# Designing a minibinder against acylphosphatase

An arginine stands near the start of a helix in acylphosphatase, just beyond a glycine-rich loop with an exposed backbone. Around it lie a tyrosine, a tryptophan and the target's C-terminal strand. An 88-residue minibinder addresses this site with two helices.

Target sequence: MKAVHIIVHGVVQGVGFRYFVWRRARAYNIHGWVRNRPDGTVEILAQGEEGMLNEFIKEVKIGPPAAHVTRVDIQESSPDFTLNDFEIRF

Starting binder: RQKKIEKIAFRIQKRIFEEIENRGLEKYEGKIESQIDSRIKAFLKNMSDEQLDKMDDSLVSSAAKMMLDAVLNGEILNPEEAVKKILG

Predicted complex (target, then binder):
Amino acid sequence: MKAVHIIVHGVVQGVGFRYFVWRRARAYNIHGWVRNRPDGTVEILAQGEEGMLNEFIKEVKIGPPAAHVTRVDIQESSPDFTLNDFEIRF
Amino acid sequence: RQKKIEKIAFRIQKRIFEEIENRGLEKYEGKIESQIDSRIKAFLKNMSDEQLDKMDDSLVSSAAKMMLDAVLNGEILNPEEAVKKILG
């Protein structure tokens, strides 16, 4: 079990990014949450099996067709074992 | 109260995502995402704690479909009327 905290920069809000992330999290069995930050970035807390988490991160760097990802900041974090689903937060 | 609202909001959003897949509407995800947060917030803000407690899976599904349809049709829902329509 590995966990990461991700900040996605670019044209990433209002383009379906949170639904894209949720769809990918379901596909790779990633638990955590995604939200839009007031500064225009998308924040993700993601945890799962390391191989699947790495693939999830690759998808996040691409984003959905309407998005334009310019930078992705990734920091390792400690797993939160109370997270047993993937949520969209406000 | 705040955590209850957040959990119901997540359930509504999850159902909207499922409806998008079921209807083949993935190309509209950006338009839907840009409008749906405020509609969900307004809907839940207009509910009492008792009404929030009544939000089972059937009512969550009805709310999700109503809000998705409104976005797709370009309609603005009155939040108070939306609550009454869903809860009766």

All structures and outcomes here come from model predictions, and experiments might show something different.

Binder helix 1 runs past target Y19, W22, I88 and F90, while helix 2 faces the target's G14–G16 loop and the arginine, R18. Substitutions always refer to the binder, and each variant is compared with the parent, the best design up to that point.

## The arginine, the strand and the loop

D37S replaces a helix 2 aspartate that forms a salt bridge with target R18 and rests against F90. It is predicted to impair binding severely, and the parent is kept. The model can no longer place the binder reliably, so the serine's contacts are unknown. A short, neutral side chain probably supplies neither the charge pairing nor the packing of aspartate.

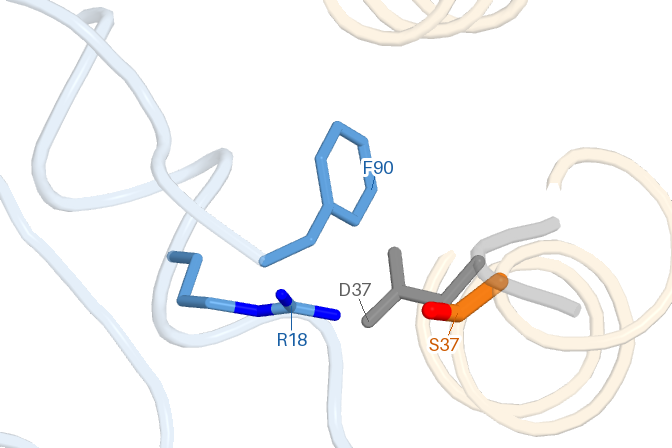
D37S is shown with target R18 and F90, with the old side chain in gray, the new one in orange and target residues in blue. These views use one predicted model apiece and draw its polar contacts as dashes; the description keeps to bonds found in a majority of the models.

F10G removes a helix 1 aromatic ring that lies against target E87. The predicted effect is positive, and this variant becomes the parent. G10 only grazes target I88 and F90, but the surrounding contacts shift. Binder F17 gains target R18 and I88 while leaving R23, and binder E18 takes over from K14 against target W22. Binder E29 loses its salt bridge to target R23. Removing the ring may let helix 1 settle more favorably along the strand.

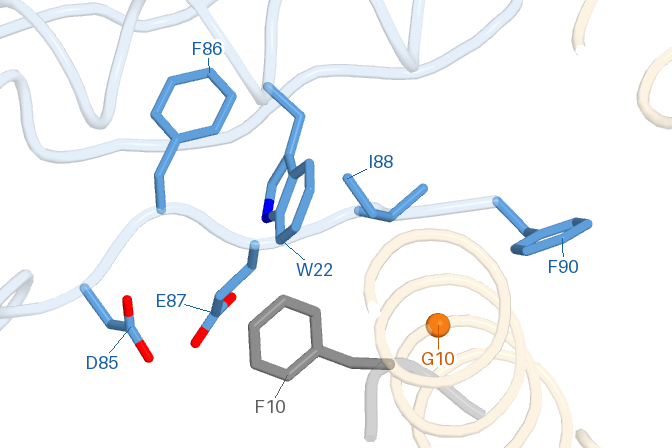
F10G is shown with target W22, E87, I88 and F90.

E29V+G30A changes a glutamate lying against target Y19 and a glycine that skims the target's G14–G16 loop. The variant ranks far higher, and both substitutions are carried forward. V29 contacts target G16 as well as Y19, and A30 meets V15. Binder E33 now hydrogen-bonds to the backbone of target R18 and Y19, giving up its bond to target F17. Small nonpolar groups plausibly suit this loop, and alanine favors a helix more than glycine does, but the two contributions cannot be separated.

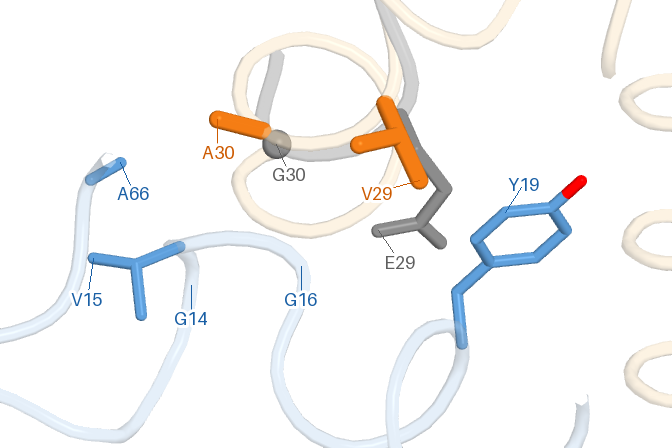
E29V+G30A is shown with target G14, V15, G16, Y19 and A66.

## The nonpolar face of helix 1 and its borders

F17Y+A30M alters the binder phenylalanine nestled among target R18, Y19, W22 and I88, along with the alanine against V15. The pair is predicted to impair binding and is discarded. Y17 keeps the same neighbors, and M30 extends to target A66. However, binder V29 leaves target G16, and binder E33 loses its hydrogen bonds to the backbone of R18 and Y19. Added bulk at either position may push helix 2 out of place.

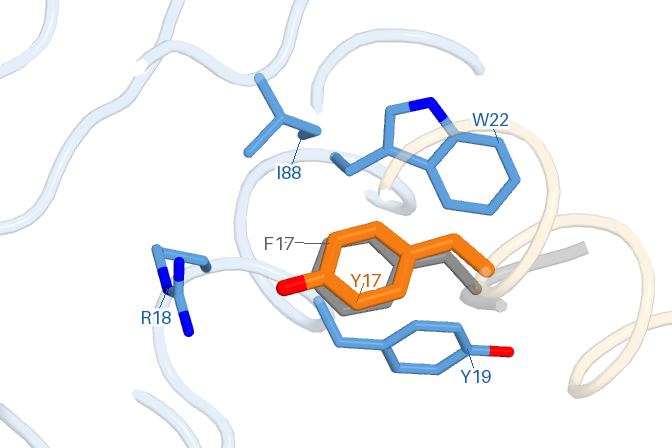
F17Y is shown with target R18, Y19, W22 and I88.

E6A+E21L removes two glutamates. E6 brushes target F90, whereas E21 touches W22 and R23 and forms salt bridges with R23 and R26. Predicted binding is essentially unchanged, so the parent stays. A6 makes no lasting contact, and L21 still lies against target W22 and R23. The salt bridges may be worth little, as is common for charge pairs exposed to water.

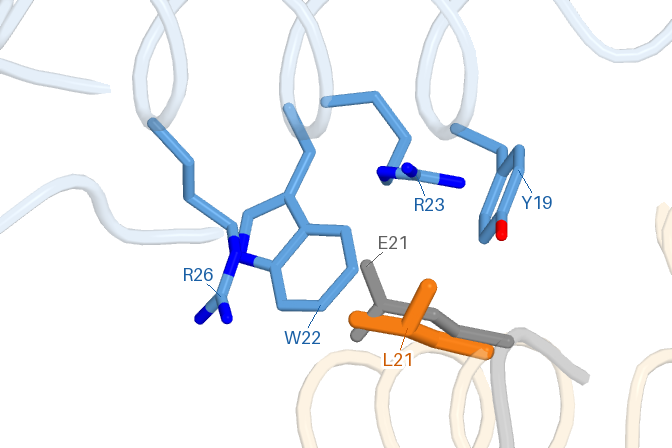
E21L is shown with target Y19, W22, R23 and R26.

Q13M replaces a glutamine that sits against target I88 and F90. This substitution is predicted to improve binding and joins the parent. M13 has the same partners, and neighboring binder K14 now also reaches I88. Methionine is similar to glutamine in length but has no polar amide, which probably makes it a better match for these two hydrophobic side chains.

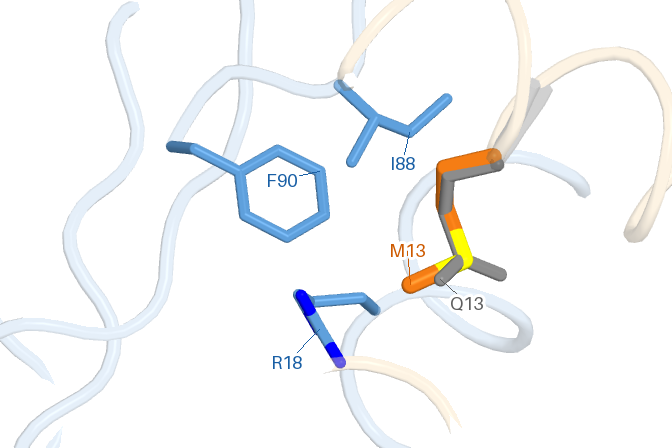
Q13M is shown with target R18, I88 and F90.

## Helix 2 around R18

S34N enlarges a serine in contact with target G14. The variant ranks about level with the parent and is not adopted. N34 makes only glancing contact with G14. This position seems to accept either small polar residue, with the asparagine amide finding no useful partner.

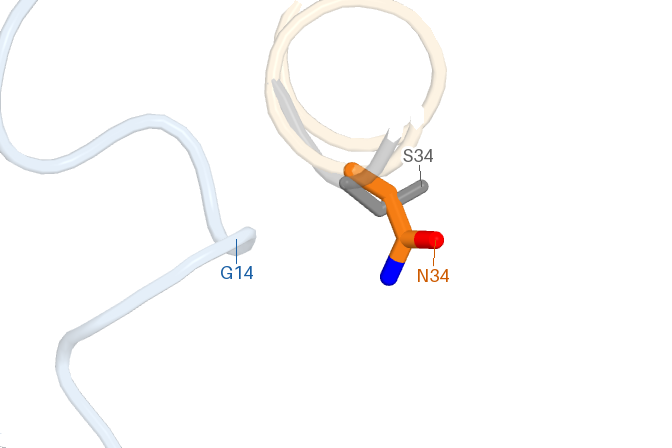
S34N is shown with target G14.

D37L puts a hydrophobic residue in place of the aspartate that pairs with target R18 and touches F90. The predicted effect is negative, and D37 stays. Leucine retains the F90 contact but cannot form the salt bridge. Contacts elsewhere also disappear, including binder V29 with target G16 and the hydrogen bond from binder E26 to target Y19. Packing against F90 may explain why leucine costs less than serine did, but it appears not to make up for the charge.

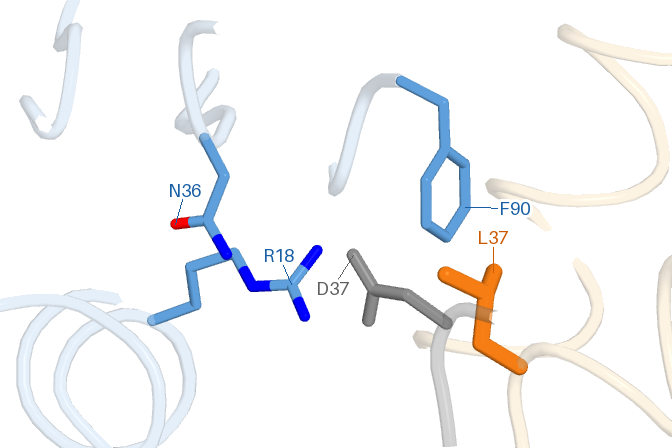
D37L is shown with target R18, N36 and F90.

I20N+E33Y changes an isoleucine against target Y19 and a glutamate with several roles. E33 touches target G14 and G16, hydrogen-bonds to the backbone of G16, R18 and Y19, and forms a salt bridge with R18. The variant ranks far lower and is dropped. No dependable arrangement of the complex emerges. A carboxylate is well suited to the free backbone NH groups at the start of a helix, and tyrosine is unlikely to replace it there. Losing the nonpolar contact at position 20 could also contribute.

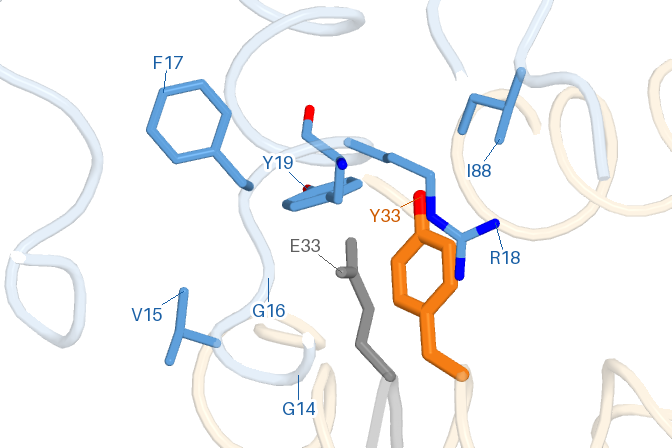
E33Y is shown with target G14, V15, G16, F17, R18 and Y19.

## Charged edges and the aromatic patch

G10K+E21M adds a side chain where glycine grazes target I88 and F90, and replaces the glutamate paired with R23 and R26. Together they are predicted to impair binding, and neither is kept. K10 forms a salt bridge with target E87 but also approaches the like-charged R89. M21 lies against target W22, R23 and R26, while binder K14 loses I88. Since removing the side chain at position 10 helped earlier, crowding or repulsion there is a plausible cause, though the methionine may share the blame.

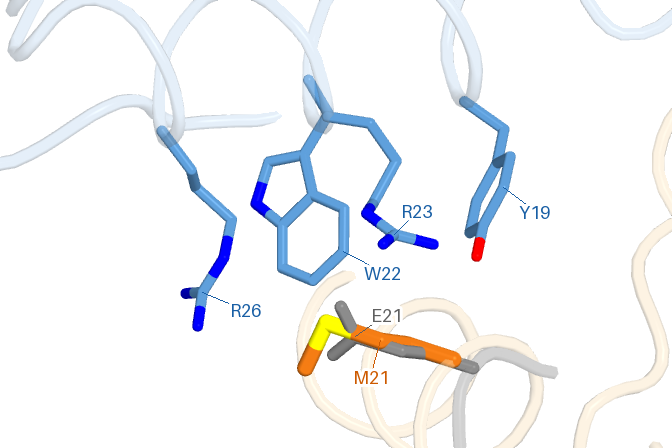
E21M is shown with target Y19, W22, R23 and R26.

E21L, now on its own, removes the glutamate that touches target R23 and bridges to R23 and R26. The predicted effect is neutral, and the parent is retained. Leucine contacts target W22 and R23. Either its packing offsets the lost charge pairs, or neither interaction matters much.

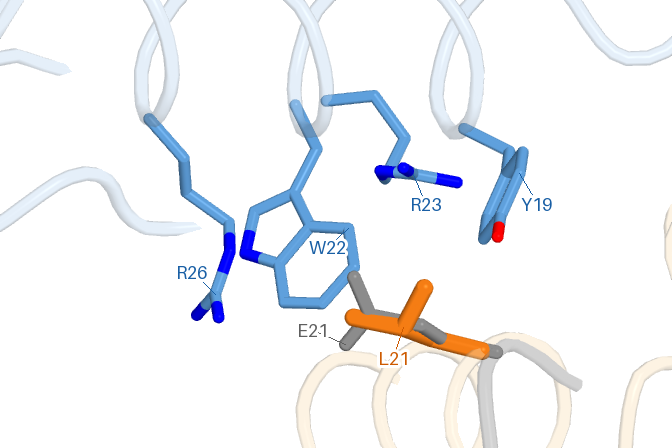
E21L is shown beside target Y19, W22, R23 and R26.

F17M+A30Y exchanges the ring among target R18, Y19, W22 and I88 for a flexible chain, and the alanine on V15 for a ring. The predicted effect is strongly negative, so the variant is set aside. M17 keeps all those neighbors, Y30 reaches target V15 and A66, and binder E33 loses contact with G14. This small change in contacts does not explain so large a drop, although tyrosine may be too bulky beside the loop.

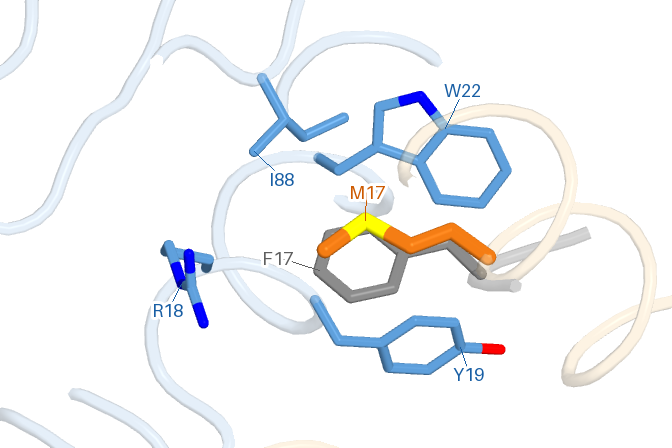
F17M is shown with target R18, Y19, W22 and I88.

E21K reverses the charge that faces target R23 and R26. The variant ranks about the same as the parent, which stays in place. K21 lies along R23, with its positive charge close to R26. That even a reversal is tolerated suggests that charge counts for little at this edge, perhaps because long side chains can move apart in water.

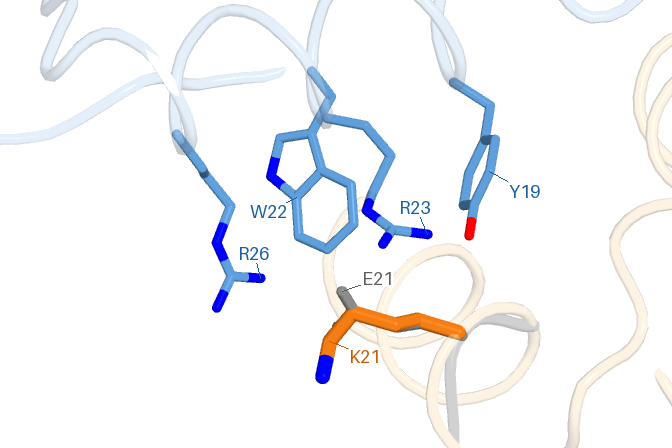
E21K is shown with target Y19, W22, R23 and R26.

D37E lengthens the acid that meets target R18 and F90 by one methylene group. It ranks lower and is not kept. E37 preserves both the salt bridge and the F90 contact, but binder K14 loses target I88 and binder E33 loses G14. Taken with serine and leucine, this suggests that the position needs a negative charge at a particular reach, and that a longer acid shifts the surrounding fit.

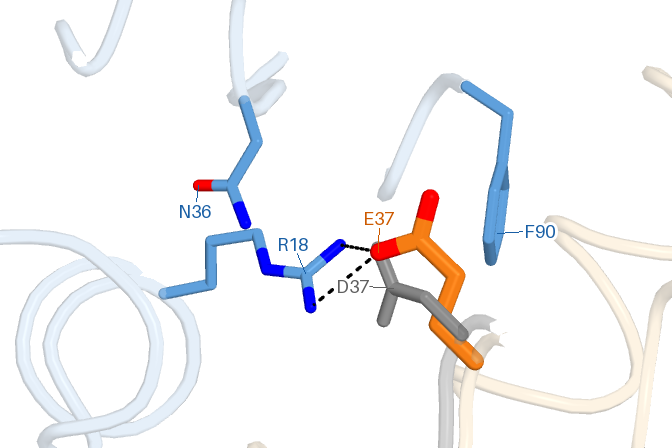
D37E is shown with target R18, N36 and F90.

## The surface from V15 to W22

F17M+A30R again replaces the phenylalanine among target R18, Y19, W22 and I88, this time with arginine substituting for the alanine on V15. The variant is predicted to impair binding, and the parent stands. M17 retains those contacts and R30 reaches target V15 and A66, but binder E33 loses its salt bridge to R18. A nearby positive charge may compete for that glutamate. The drop is smaller than with F17M+A30Y, so alongside M17, flexible arginine seems easier to accommodate than tyrosine.

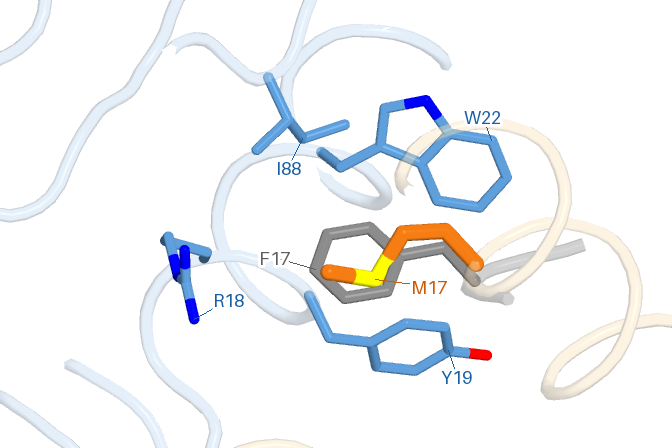
F17M is shown among target R18, Y19, W22 and I88.

G10F+A30E restores the original ring where glycine skims target I88 and F90, and puts an acid in place of the alanine against V15. This variant ranks lower and is discarded. F10 rests on target R89, and E30 touches V15 and A66. Binder K14 loses target I88, and binder E33 loses G14. Undoing F10G probably costs something, and a carboxylate may suit the nonpolar V15 and A66 poorly, but their shares are unknown.

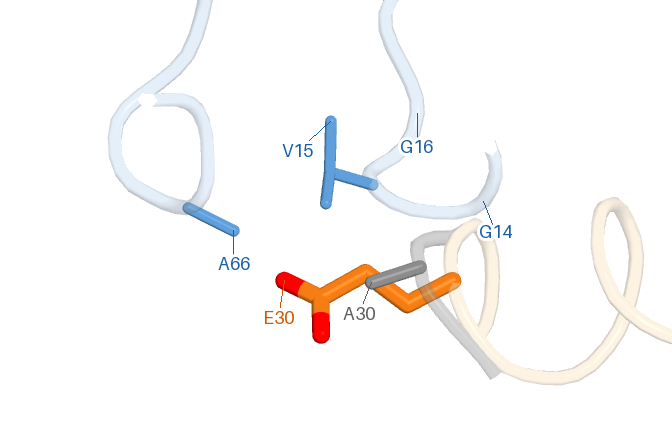
A30E is shown with target G14, V15, G16 and A66.

F17I+V29A shrinks two binder residues that flank target Y19. F17 also touches target R18, W22 and I88, and V29 also touches G16. A large negative effect on binding is predicted, and both substitutions are dropped. I17 no longer reaches R18, A29 no longer reaches G16, and binder E26 loses its hydrogen bond to Y19. Thinner packing on both sides of the tyrosine is a likely cause, and β-branched isoleucine may also fit the helix less well.

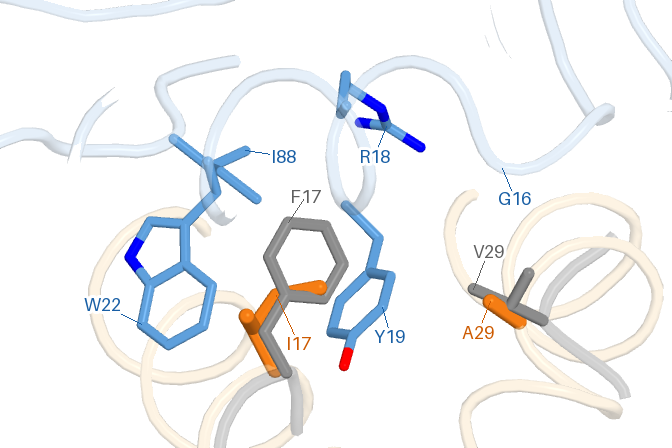
F17I+V29A is shown with target G16, R18, Y19, W22 and I88.

F17L changes only the binder ring that contacts target R18, Y19, W22 and I88. Predicted binding is about the same, and the parent keeps its phenylalanine. L17 loses R18 but holds the other partners, and binder E33 gains a hydrogen bond to the backbone of target F17. An aromatic ring therefore seems dispensable if a suitably shaped hydrophobic residue takes its place. The lost R18 contact alone is also unlikely to account for the result with F17I+V29A.

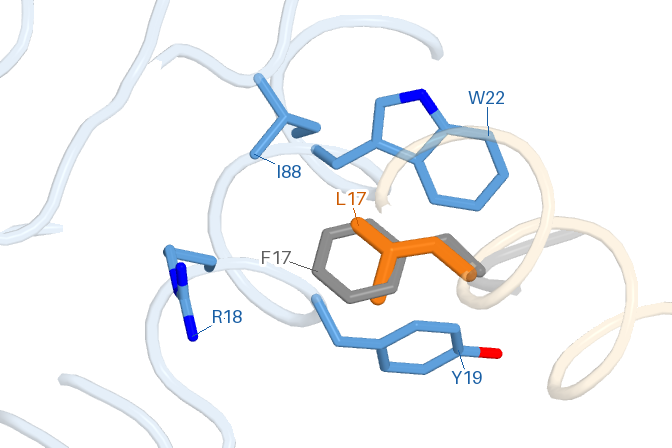
F17L is shown with target R18, Y19, W22 and I88.

E21T puts a short, neutral residue in place of the glutamate paired with target R23 and R26. The ranking hardly moves, and the substitution is not adopted. T21 gives up both arginines and hydrogen-bonds to target Y19 instead. With leucine, lysine and threonine all tolerated, this position appears to contribute little that is specific.

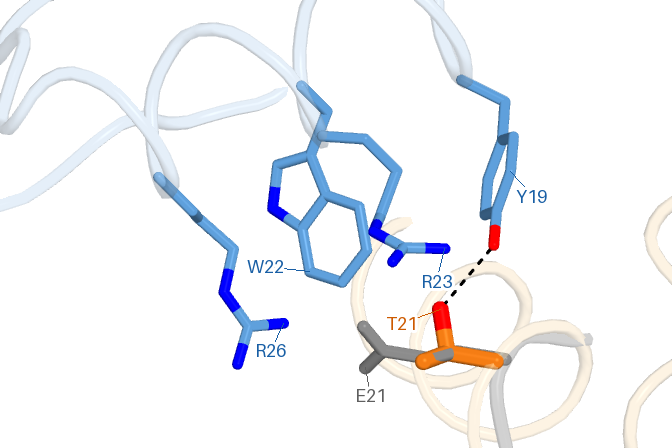
E21T is shown with target Y19, W22, R23 and R26.

## The interface as a whole

The best design carries F10G+Q13M+E29V+G30A. It ranks far higher than the starting binder, and its interface is predicted with confidence.

Final binder: RQKKIEKIAGRIMKRIFEEIENRGLEKYVAKIESQIDSRIKAFLKNMSDEQLDKMDDSLVSSAAKMMLDAVLNGEILNPEEAVKKILG

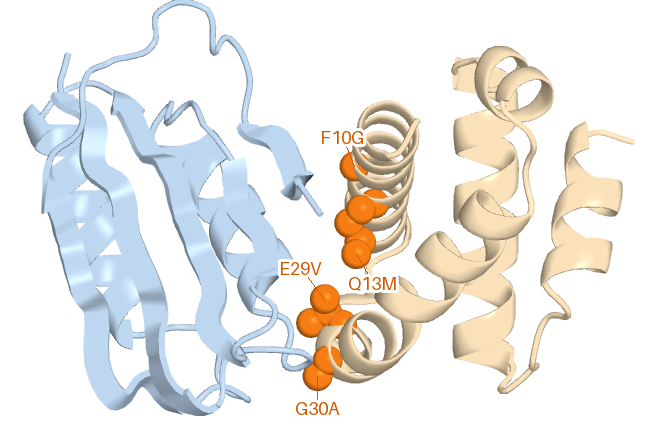
The final complex is shown with the target in pale blue, the binder in pale orange and the side chains that differ from the start as orange spheres.

The predictions favor two acids on the binder around target R18. Position 37 wants aspartate, since serine, leucine and even glutamate rank lower. Binder E33 pairs with the same arginine and holds the backbone at the start of the target helix. It looks worth preserving, although it was changed only together with I20.

Around these acids, the predictions favor closely fitting nonpolar side chains: methionine at 13 against target I88 and F90, phenylalanine or leucine at 17 against Y19, W22 and I88, and valine at 29 with alanine at 30 against Y19 and the glycine-rich loop. Position 10 does best as glycine among the residues tried. Position 21 tolerates varied chemistry despite its salt bridges, and position 34 accepts serine or asparagine.

The changes to avoid are bulk at positions 10 and 30, shrinking 17 and 29 together, and disturbing the acids beside target R18. Every larger residue tried at 30 reaches target A66 yet belongs to a lower-ranking variant, though always with a second substitution. On this surface, the predictions favor a close fit over extra reach.